# Shaping a nanobody interface on glutathione S-transferase GST-6.0

The surface this nanobody covered on GST-6.0, a glutathione S-transferase from Pseudomonadota, centred on the end of a helix and the loop following it. Nonpolar side chains lay there beside an asparagine that offered hydrogen bonds. A second helix and loop and the enzyme's C-terminal tail also contributed, with charged residues around the edges.

Target sequence: MKLFYKPGACSMAAHILLNEAGAPYLLEKVDTEQGTTETGVSYLTTNPRGYVPALRLDDGAVLTENVAILHWIGEQFPELAPEFNEQPLLRFRQLELLSFLSSELHKAFSPYFSGKTFAEAEQAVIRSRLDAKLGQFNDLLAQGQSYLIADAFSVADAYAFVILNWTNFIGVPLDAWPETKAYVARIAARPSTRKTLQEEGLAA

Starting nanobody, 116 residues: QVQLVESGGGLVQPGGRLRLSCAASGFTFEGAGMQWYRQSPGTERELVAAIIPLSDRTDYGDSVKGRFTISRDNAKTTVYLEMNSLKPEDTATYYCSAFYANTEYWGRGTQVTVSS

Modelled complex:
Amino acid sequence: MKLFYKPGACSMAAHILLNEAGAPYLLEKVDTEQGTTETGVSYLTTNPRGYVPALRLDDGAVLTENVAILHWIGEQFPELAPEFNEQPLLRFRQLELLSFLSSELHKAFSPYFSGKTFAEAEQAVIRSRLDAKLGQFNDLLAQGQSYLIADAFSVADAYAFVILNWTNFIGVPLDAWPETKAYVARIAARPSTRKTLQEEGLAA
Amino acid sequence: QVQLVESGGGLVQPGGRLRLSCAASGFTFEGAGMQWYRQSPGTERELVAAIIPLSDRTDYGDSVKGRFTISRDNAKTTVYLEMNSLKPEDTATYYCSAFYANTEYWGRGTQVTVSS
């Protein structure tokens, strides 16, 4: 398998999960602005929409869309979440969470990465909308859970961590959401996450 | 230990220019959002400029937009603030800040005074 990624982007979720699984894989960095890979190839031949991640499988098939890729990895490596074998509904709770993460929490960060310059009044509205989604996420941890599903690390936690880590990039404190702050630190401390951050050039 | 050390402040005439530097150490610079803030006596600290890691994207306060430019040099682990067309209302202590591992770090600040 080959993961096409951009350092710090949502593609990091798949990178974390491949490290958690101990799976054999290759990495290829993408310059999404130039539409090229680190080997100089046009990325649009791999993914016509130009987004990361893309996952090339061993048979040459290419999966795109982060949620689809993450779900596929969870299905290929069921040892990542063995509790799902005894509770089939948990797979659908995972899809429910991946949908919220993709369509709502991730989307709330999009203005910060759009390349557009915003006036201060617009920045305040954008920040207020982000704060509302961070609050909704924090509520998922309100009962003191360590992880989102069955109190065990799974695919949704990898994606949630990557999105929430963007607060470090944009300088938004998590002090108002202490359960979320602790959660991000917990995921960041996992060996697979530390390895992934190092491989993407975001940690020593 | 995380350290942020500002330099380049001073006294300058209206219409003048200054370049502030913030030398950073003790963390992976490439993974941190970097910002400049300023504070005048009796006011709240305000965001002047921000630069996002792994990107050339920048953001500015309305009062400085078009006059100030933030940039970063990953090889020197330094963030800069180029200040042009300085006005008396730009007089403040300027602070560098870094956001890394869910922790906000601050420098000690450097004074900029714009006066005739």

All structures and binding outcomes here were predicted by computer, and none came from an assay. Numbering runs sequentially along each chain and does not follow an antibody scheme. Each variant was made from the running best, which at first was the starting design.

## CDR3 and the loop after the central helix

Variant 1 changed binder Leu54 to Thr and Phe99 to Tyr. With the running best as the baseline, the pair lowered predicted affinity. Leu54, in CDR2, had rested against target Pro7 and Leu202, while Phe99, in CDR3, had covered target Gly171, Val172 and Pro173. The variant could not be placed reliably on the target, so there were no new contacts to read. Both swaps put a hydroxyl into a largely nonpolar contact, a plausible cost, but their effects could not be separated.

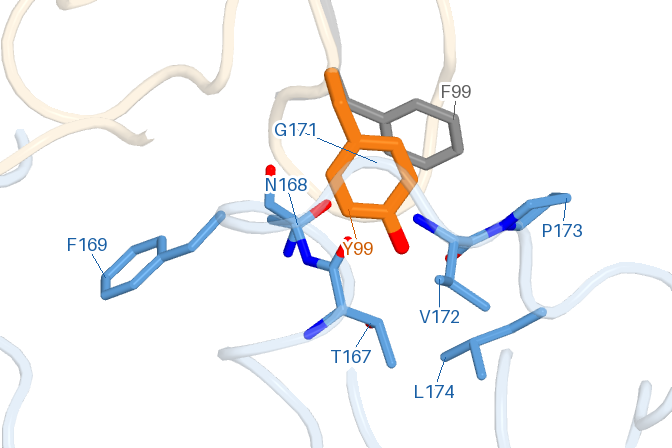
Phe99 to Tyr, overlaid on the earlier design's pose, with the old side chain in gray, the new one in orange, and target residues including Gly171, Val172 and Pro173 in blue. The close-ups each come from a single predicted structure, whose polar contacts are dashed; the description keeps to bonds found in a majority of the models.

Variant 2 changed only binder Phe99 to Gln. In the presence of this swap, modelled binding appeared diminished. Again no dependable binding arrangement emerged. The target's Gly171 to Pro173 stretch has no polar side chain to pair with an amide, so glutamine probably gave up hydrophobic contact and received little in return.

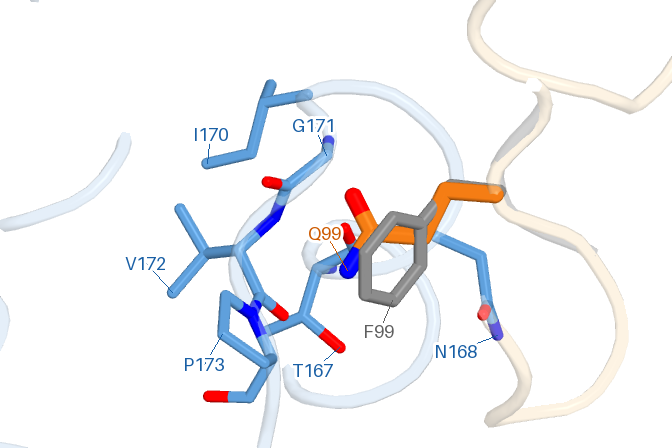
Phe99 to Gln, overlaid on the earlier design's pose, near target Asn168, Gly171, Val172 and Pro173.

Variant 3 combined binder Ser55 to Val with Thr103 to Glu. This yielded a binder predicted to grip the target far more firmly than the running best. Neither original residue had made a lasting contact. Val55 now just grazed target Lys6, whereas Glu103, in CDR3, formed a salt bridge with target Lys181. In CDR2, binder Ile52 gained packing against target Tyr112, binder Arg57 formed a salt bridge with target Glu33, and binder Asp56 no longer sat close to that same negative charge.

Pairing an acid with the target's lysine was the most direct explanation, although the improved charge arrangement around CDR2 may also have mattered, and neither swap was tested alone. Both were carried forward in the new running best.

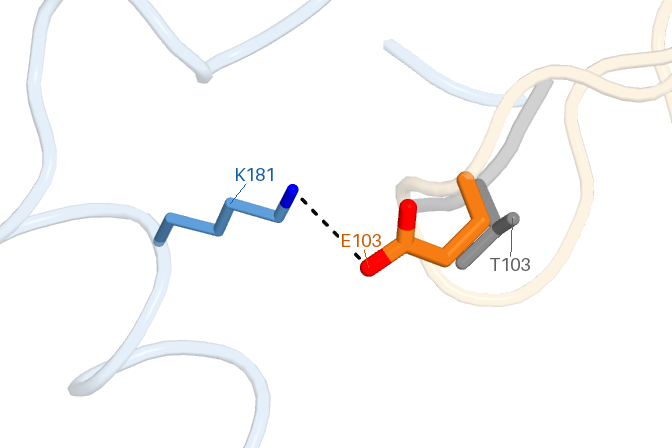
Thr103 to Glu, shown with target Lys181.

## CDR1 and CDR2 at the aromatic patch

Variant 4 flagged binder Ile52 to Gln as probably looser than the running best, by prediction. Ile52 had nestled among target Tyr112, Phe113, Phe169 and Ile170, linking separate stretches of the target chain. Glutamine kept the Phe113 contact and hydrogen bonded to the Tyr112 backbone, but lost the remaining packing. Binder Asp59 also lost its hydrogen bond to target Gln123. The new polar bond apparently did not repay the loss of a branched hydrocarbon in this greasy patch.

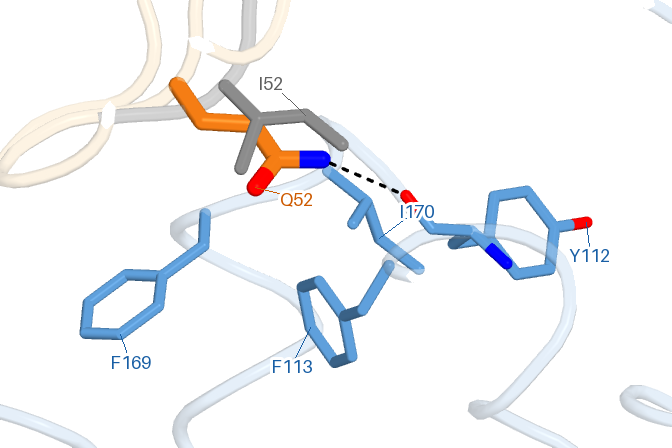
Ile52 to Gln among target Tyr112, Phe113, Phe169 and Ile170.

Variant 5 changed binder Gly33 to Ala and Leu54 to Ile. The computed consequence was greatly weakened binding. Gly33, in CDR1, had made a backbone-to-backbone hydrogen bond with target Asn168, but alanine only brushed Asn168 and Phe169. Ile54 retained leucine's contacts with target Phe169 and Leu202 while losing Pro7.

Nearby, binder Ile52 came away from target Tyr112 and Phe113, and binder Arg57 traded its salt bridge for bonds to the target backbone. Either the added methyl or the relocated branch could have shifted the loops, and this variant alone could not tell which.

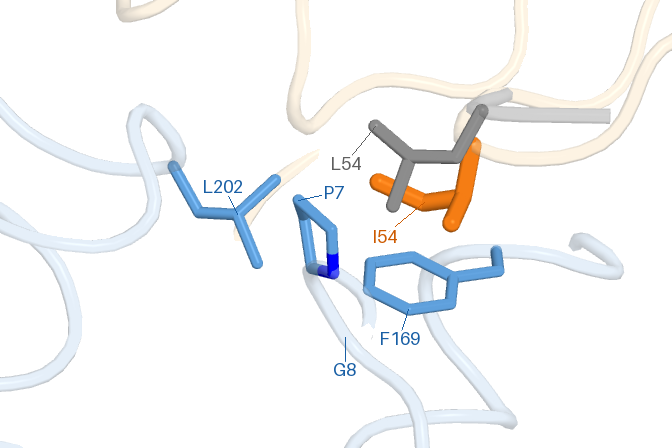
Leu54 to Ile beside target Pro7, Gly8, Phe169 and Leu202.

Variant 6 changed binder Gly31 to Phe, which sharply lowered predicted affinity relative to the running best. This CDR1 glycine had made only glancing contact with target Asn168, Phe169 and Leu202. The ring found packing against target Pro7, Gly201 and Leu202. However, binder Thr28 lost its hold on target Ala203 and Ala204, bonding to the Leu202 backbone instead, and binder Ile52 left target Phe169. The bulky side chain may have been accommodated at the expense of the surrounding fit, or the loop may have needed glycine's flexibility.

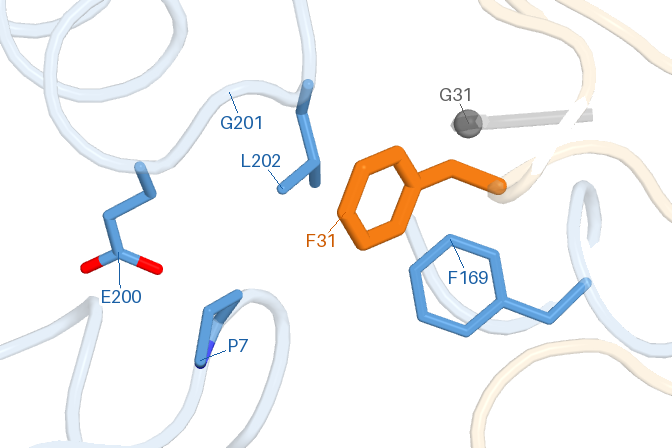
Gly31 to Phe near target Pro7, Phe169, Gly201 and Leu202.

## CDR3, the target's tail and the central asparagine

Variant 7 changed binder Val55 to Ala and Phe99 to Asp. With these swaps present, predicted binding appeared severely diminished, and no trustworthy placement was found. Val55 had scarcely reached target Lys6, while Phe99 had lain against target Asn168, Gly171, Val172 and Pro173. Aspartate was the likelier culprit, since stripping water from a carboxylate is costly without a positive partner. That reading agreed with the glutamine result at this position, though the alanine could have contributed.

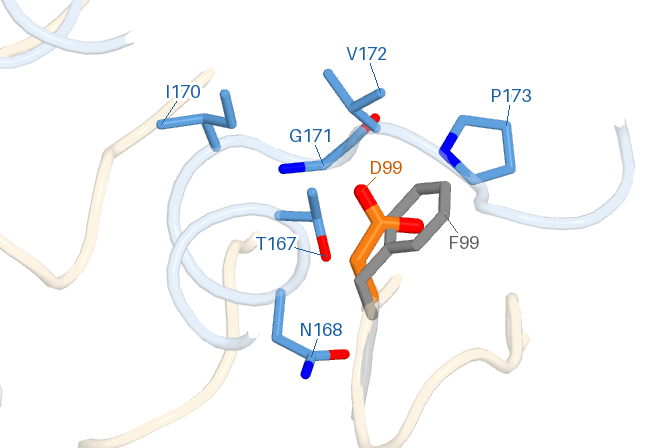
Phe99 to Asp, overlaid on the earlier design's pose, with target Asn168, Gly171, Val172 and Pro173.

Variant 8 paired binder Thr28 to Lys with Tyr100 to Asn. The resulting binder was expected to hold the target much less firmly than the running best. Thr28 had packed against target Leu202 and Ala203 and hydrogen bonded to the Ala204 backbone, while Tyr100 had only skimmed target Asn168. The variant's position on the target was too uncertain to interpret. A long lysine might fit the tail poorly, and the tyrosine might have supported CDR3's shape, but neither idea was isolated.

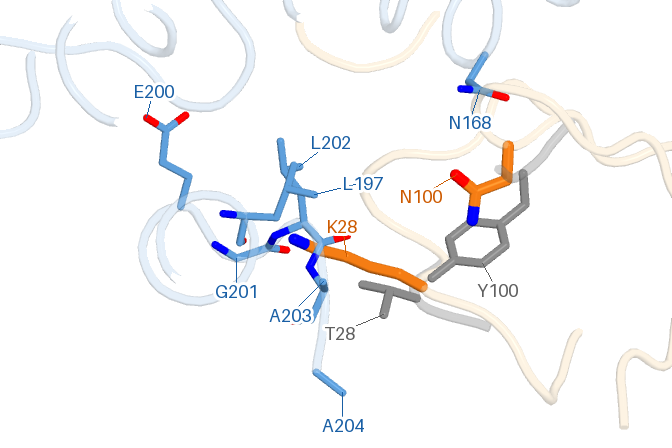
Thr28 to Lys and Tyr100 to Asn, overlaid on the earlier design's pose, with target Asn168, Leu202, Ala203 and Ala204.

Variant 9 made binder Gly33 to Ala on its own, and the prediction flagged it as probably far looser than the running best. The backbone bond to target Asn168 gave way to faint contact with Asn168, Phe169 and Gly171. Binder Arg57 lost its salt bridge to target Glu33, while binder Asn102 picked up contacts with target Leu174 and Lys181. These scattered changes suggested that even a methyl disturbed the seating where the backbones met. This swap was sufficient for a large predicted loss without any change at binder position 54.

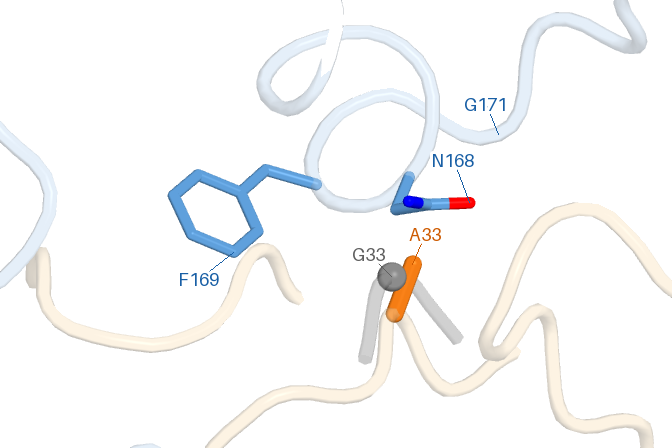
Gly33 to Ala next to target Asn168, Phe169 and Gly171.

Variant 10 changed binder Phe99 to Leu, and the modelled consequence was strengthened binding. Leucine covered the same target residues as the ring had: Asn168, Gly171, Val172 and Pro173. Elsewhere, binder Arg57 gave up target Glu33, Phe113 and Gly115 contacts, instead packing against Tyr112 and bonding to the Tyr112 and Lys116 backbones.

The unchanged contacts at position 99 did not explain the gain. A smaller, more adaptable hydrophobic group may simply have matched the loop better than a flat ring. Leu99 joined Val55 and Glu103 in the running best.

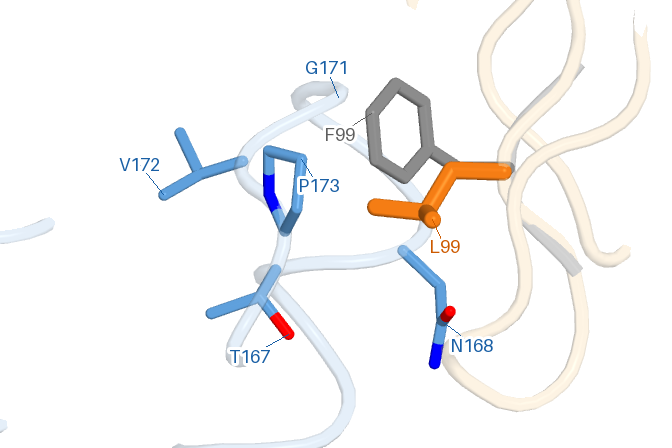
Phe99 to Leu against target Asn168, Gly171, Val172 and Pro173.

## The binder loops around target Phe169

Variant 11 brought binder Gly31 to Phe into the Leu99 background. Against this running best, the swap greatly lowered computed affinity. As before, glycine's light contacts were replaced by packing on target Pro7, Gly201 and Leu202, and this time binder Val55 also reached target Phe113. The earlier losses at binder Thr28 did not recur, so the contacts left the result unexplained. A need for glycine's small size or backbone freedom would fit both attempts.

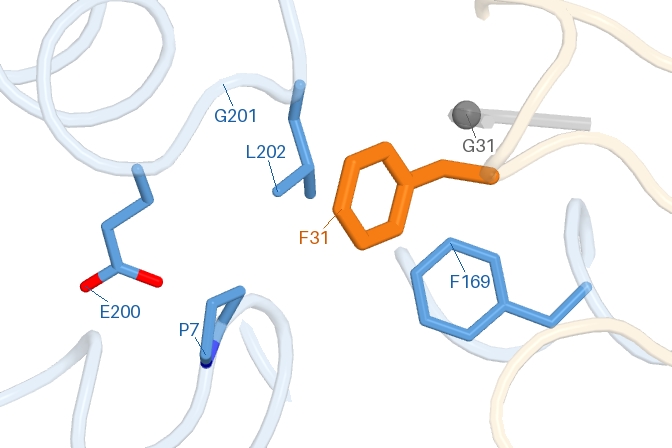
Gly31 to Phe with target Pro7, Phe169, Glu200, Gly201 and Leu202.

Variant 12 combined binder Gly31 to Phe and Gly33 to Ala. In their presence, modelled binding appeared much diminished. Phe31 lay against target Phe169 and Leu202, and Ala33 touched target Ile170 but lacked the backbone bond to Asn168. Binder Ile52 lost target Phe113 and Phe169, and binder Leu54 lost target Leu202. The enlarged CDR1 residues seemed to compete with CDR2 for the same surface, and neither swap rescued the other.

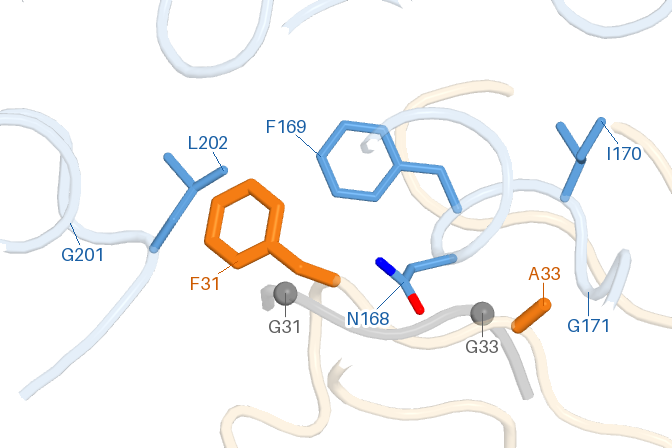
Gly31 to Phe and Gly33 to Ala near target Asn168, Phe169, Ile170 and Leu202.

Variant 13 changed binder Pro53 to Ala, giving a binder predicted to grip less firmly than the running best. Alanine preserved proline's packing on target Phe169 and added a backbone hydrogen bond to it, something made easier by having the amide hydrogen that proline lacks. Binder Val55 and Asp59 gained packing on target Phe113 and Gln123 respectively, but binder Ile52 lost Phe169. Proline's ring probably helped hold CDR2 in a shape that was worth more than the additions.

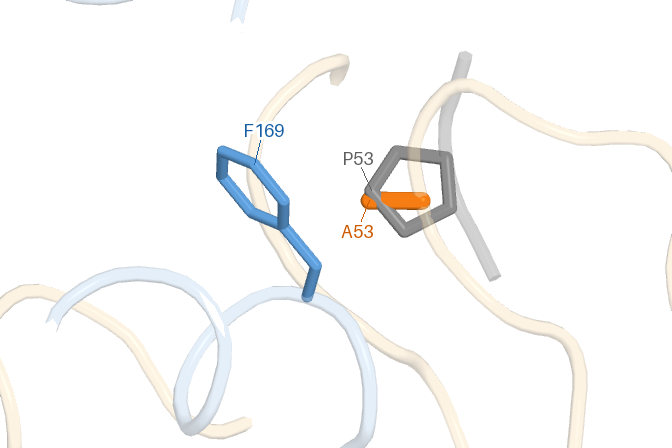
Pro53 to Ala beside target Phe169.

Variant 14 changed binder Ala32 to Thr and Ile52 to Gln, a pair flagged in the modelling as probably looser than the running best. Ala32 had lightly touched target Asn168, whereas threonine made no consistent contact. Gln52 again bonded to the target Tyr112 backbone and kept Phe113 while abandoning Phe169 and Ile170. The bond between binder Gly33 and target Asn168 also disappeared. Since glutamine had been unfavorable alone in an earlier background, threonine's share was unclear.

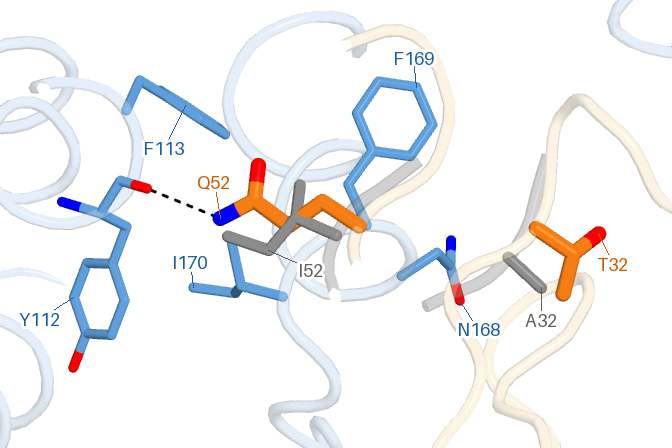
Ile52 to Gln and Ala32 to Thr with target Tyr112, Phe113, Asn168, Phe169 and Ile170.

Variant 15 combined binder Ala32 to Thr and Pro53 to Ala. The predicted consequence was greatly weakened binding. Thr32 just grazed target Asn168, as alanine had, and Ala53 again packed on and bonded to target Phe169. Contacts were even added elsewhere, including a hydrogen bond from binder Asn102 to target Asn168, so the interface offered no clear explanation. The drop was larger than with Pro53 to Ala alone, hinting that a branched residue at position 32 strained CDR1.

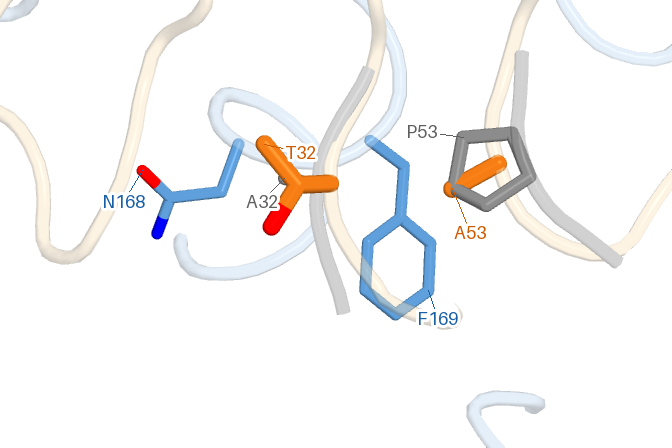
Pro53 to Ala and Ala32 to Thr beside target Asn168 and Phe169.

Variant 16 made binder Gly33 to Ala alone in the Leu99 background. Taking the running best as the baseline, it steeply lowered predicted affinity. Here the backbone bond to target Asn168 survived, and alanine packed against target Phe169. Yet binder Ile52 lost target Tyr112 and Phe113, and binder Tyr60 lost its backbone bond to target Gln123. Breaking the Asn168 bond therefore could not be the whole problem with alanine. More likely, the methyl nudged neighbouring parts of the binder out of place.

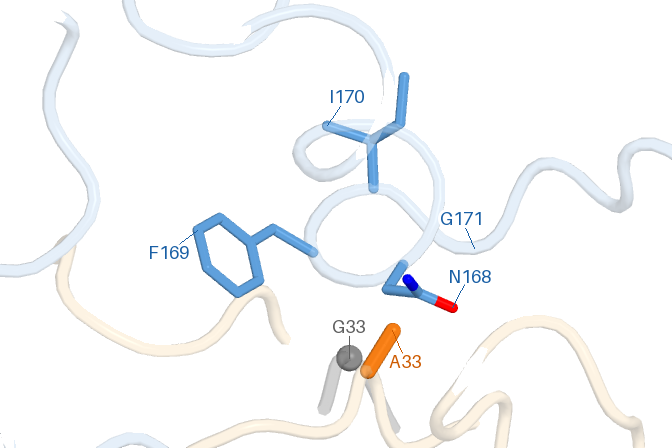
Gly33 to Ala with target Asn168, Phe169, Ile170 and Gly171.

## The interface as a whole

The best design overall was variant 10, carrying Ser55 to Val, Phe99 to Leu and Thr103 to Glu. It was predicted to bind far better than the starting nanobody, with a confidently modelled interface.

Final sequence: QVQLVESGGGLVQPGGRLRLSCAASGFTFEGAGMQWYRQSPGTERELVAAIIPLVDRTDYGDSVKGRFTISRDNAKTTVYLEMNSLKPEDTATYYCSALYANEEYWGRGTQVTVSS

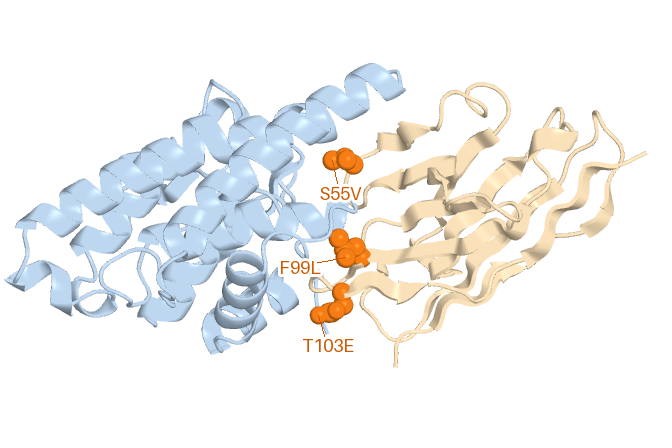
The whole final complex, with the target in pale blue, the binder in pale orange and the side chains that differ from the start as orange spheres.

The predictions favored aliphatic side chains on the target's nonpolar patches: binder Ile52 among target Tyr112, Phe113, Phe169 and Ile170, binder Leu54 against target Pro7, Phe169 and Leu202, and binder Leu99 over target Gly171 to Pro173. They also favored an acid at binder position 103 facing target Lys181, although that gain came together with Val55, and Leu54 was likewise only varied in pairs. Hydrogen bonds completed the modelled fit, with binder Gly33, Ala101 and Asn102 meeting target Asn168, binder Thr28 holding the target's tail, and binder Arg57 reaching the backbone of target Tyr112 and Lys116.

Loop shape seemed to matter just as much, since the predictions preferred glycine at binder positions 31 and 33, proline at 53 and, less certainly, alanine at 32. They disfavored polar replacements at 52, polar or charged ones at 99, and added bulk at 31 to 33, even where the larger residue made new contacts.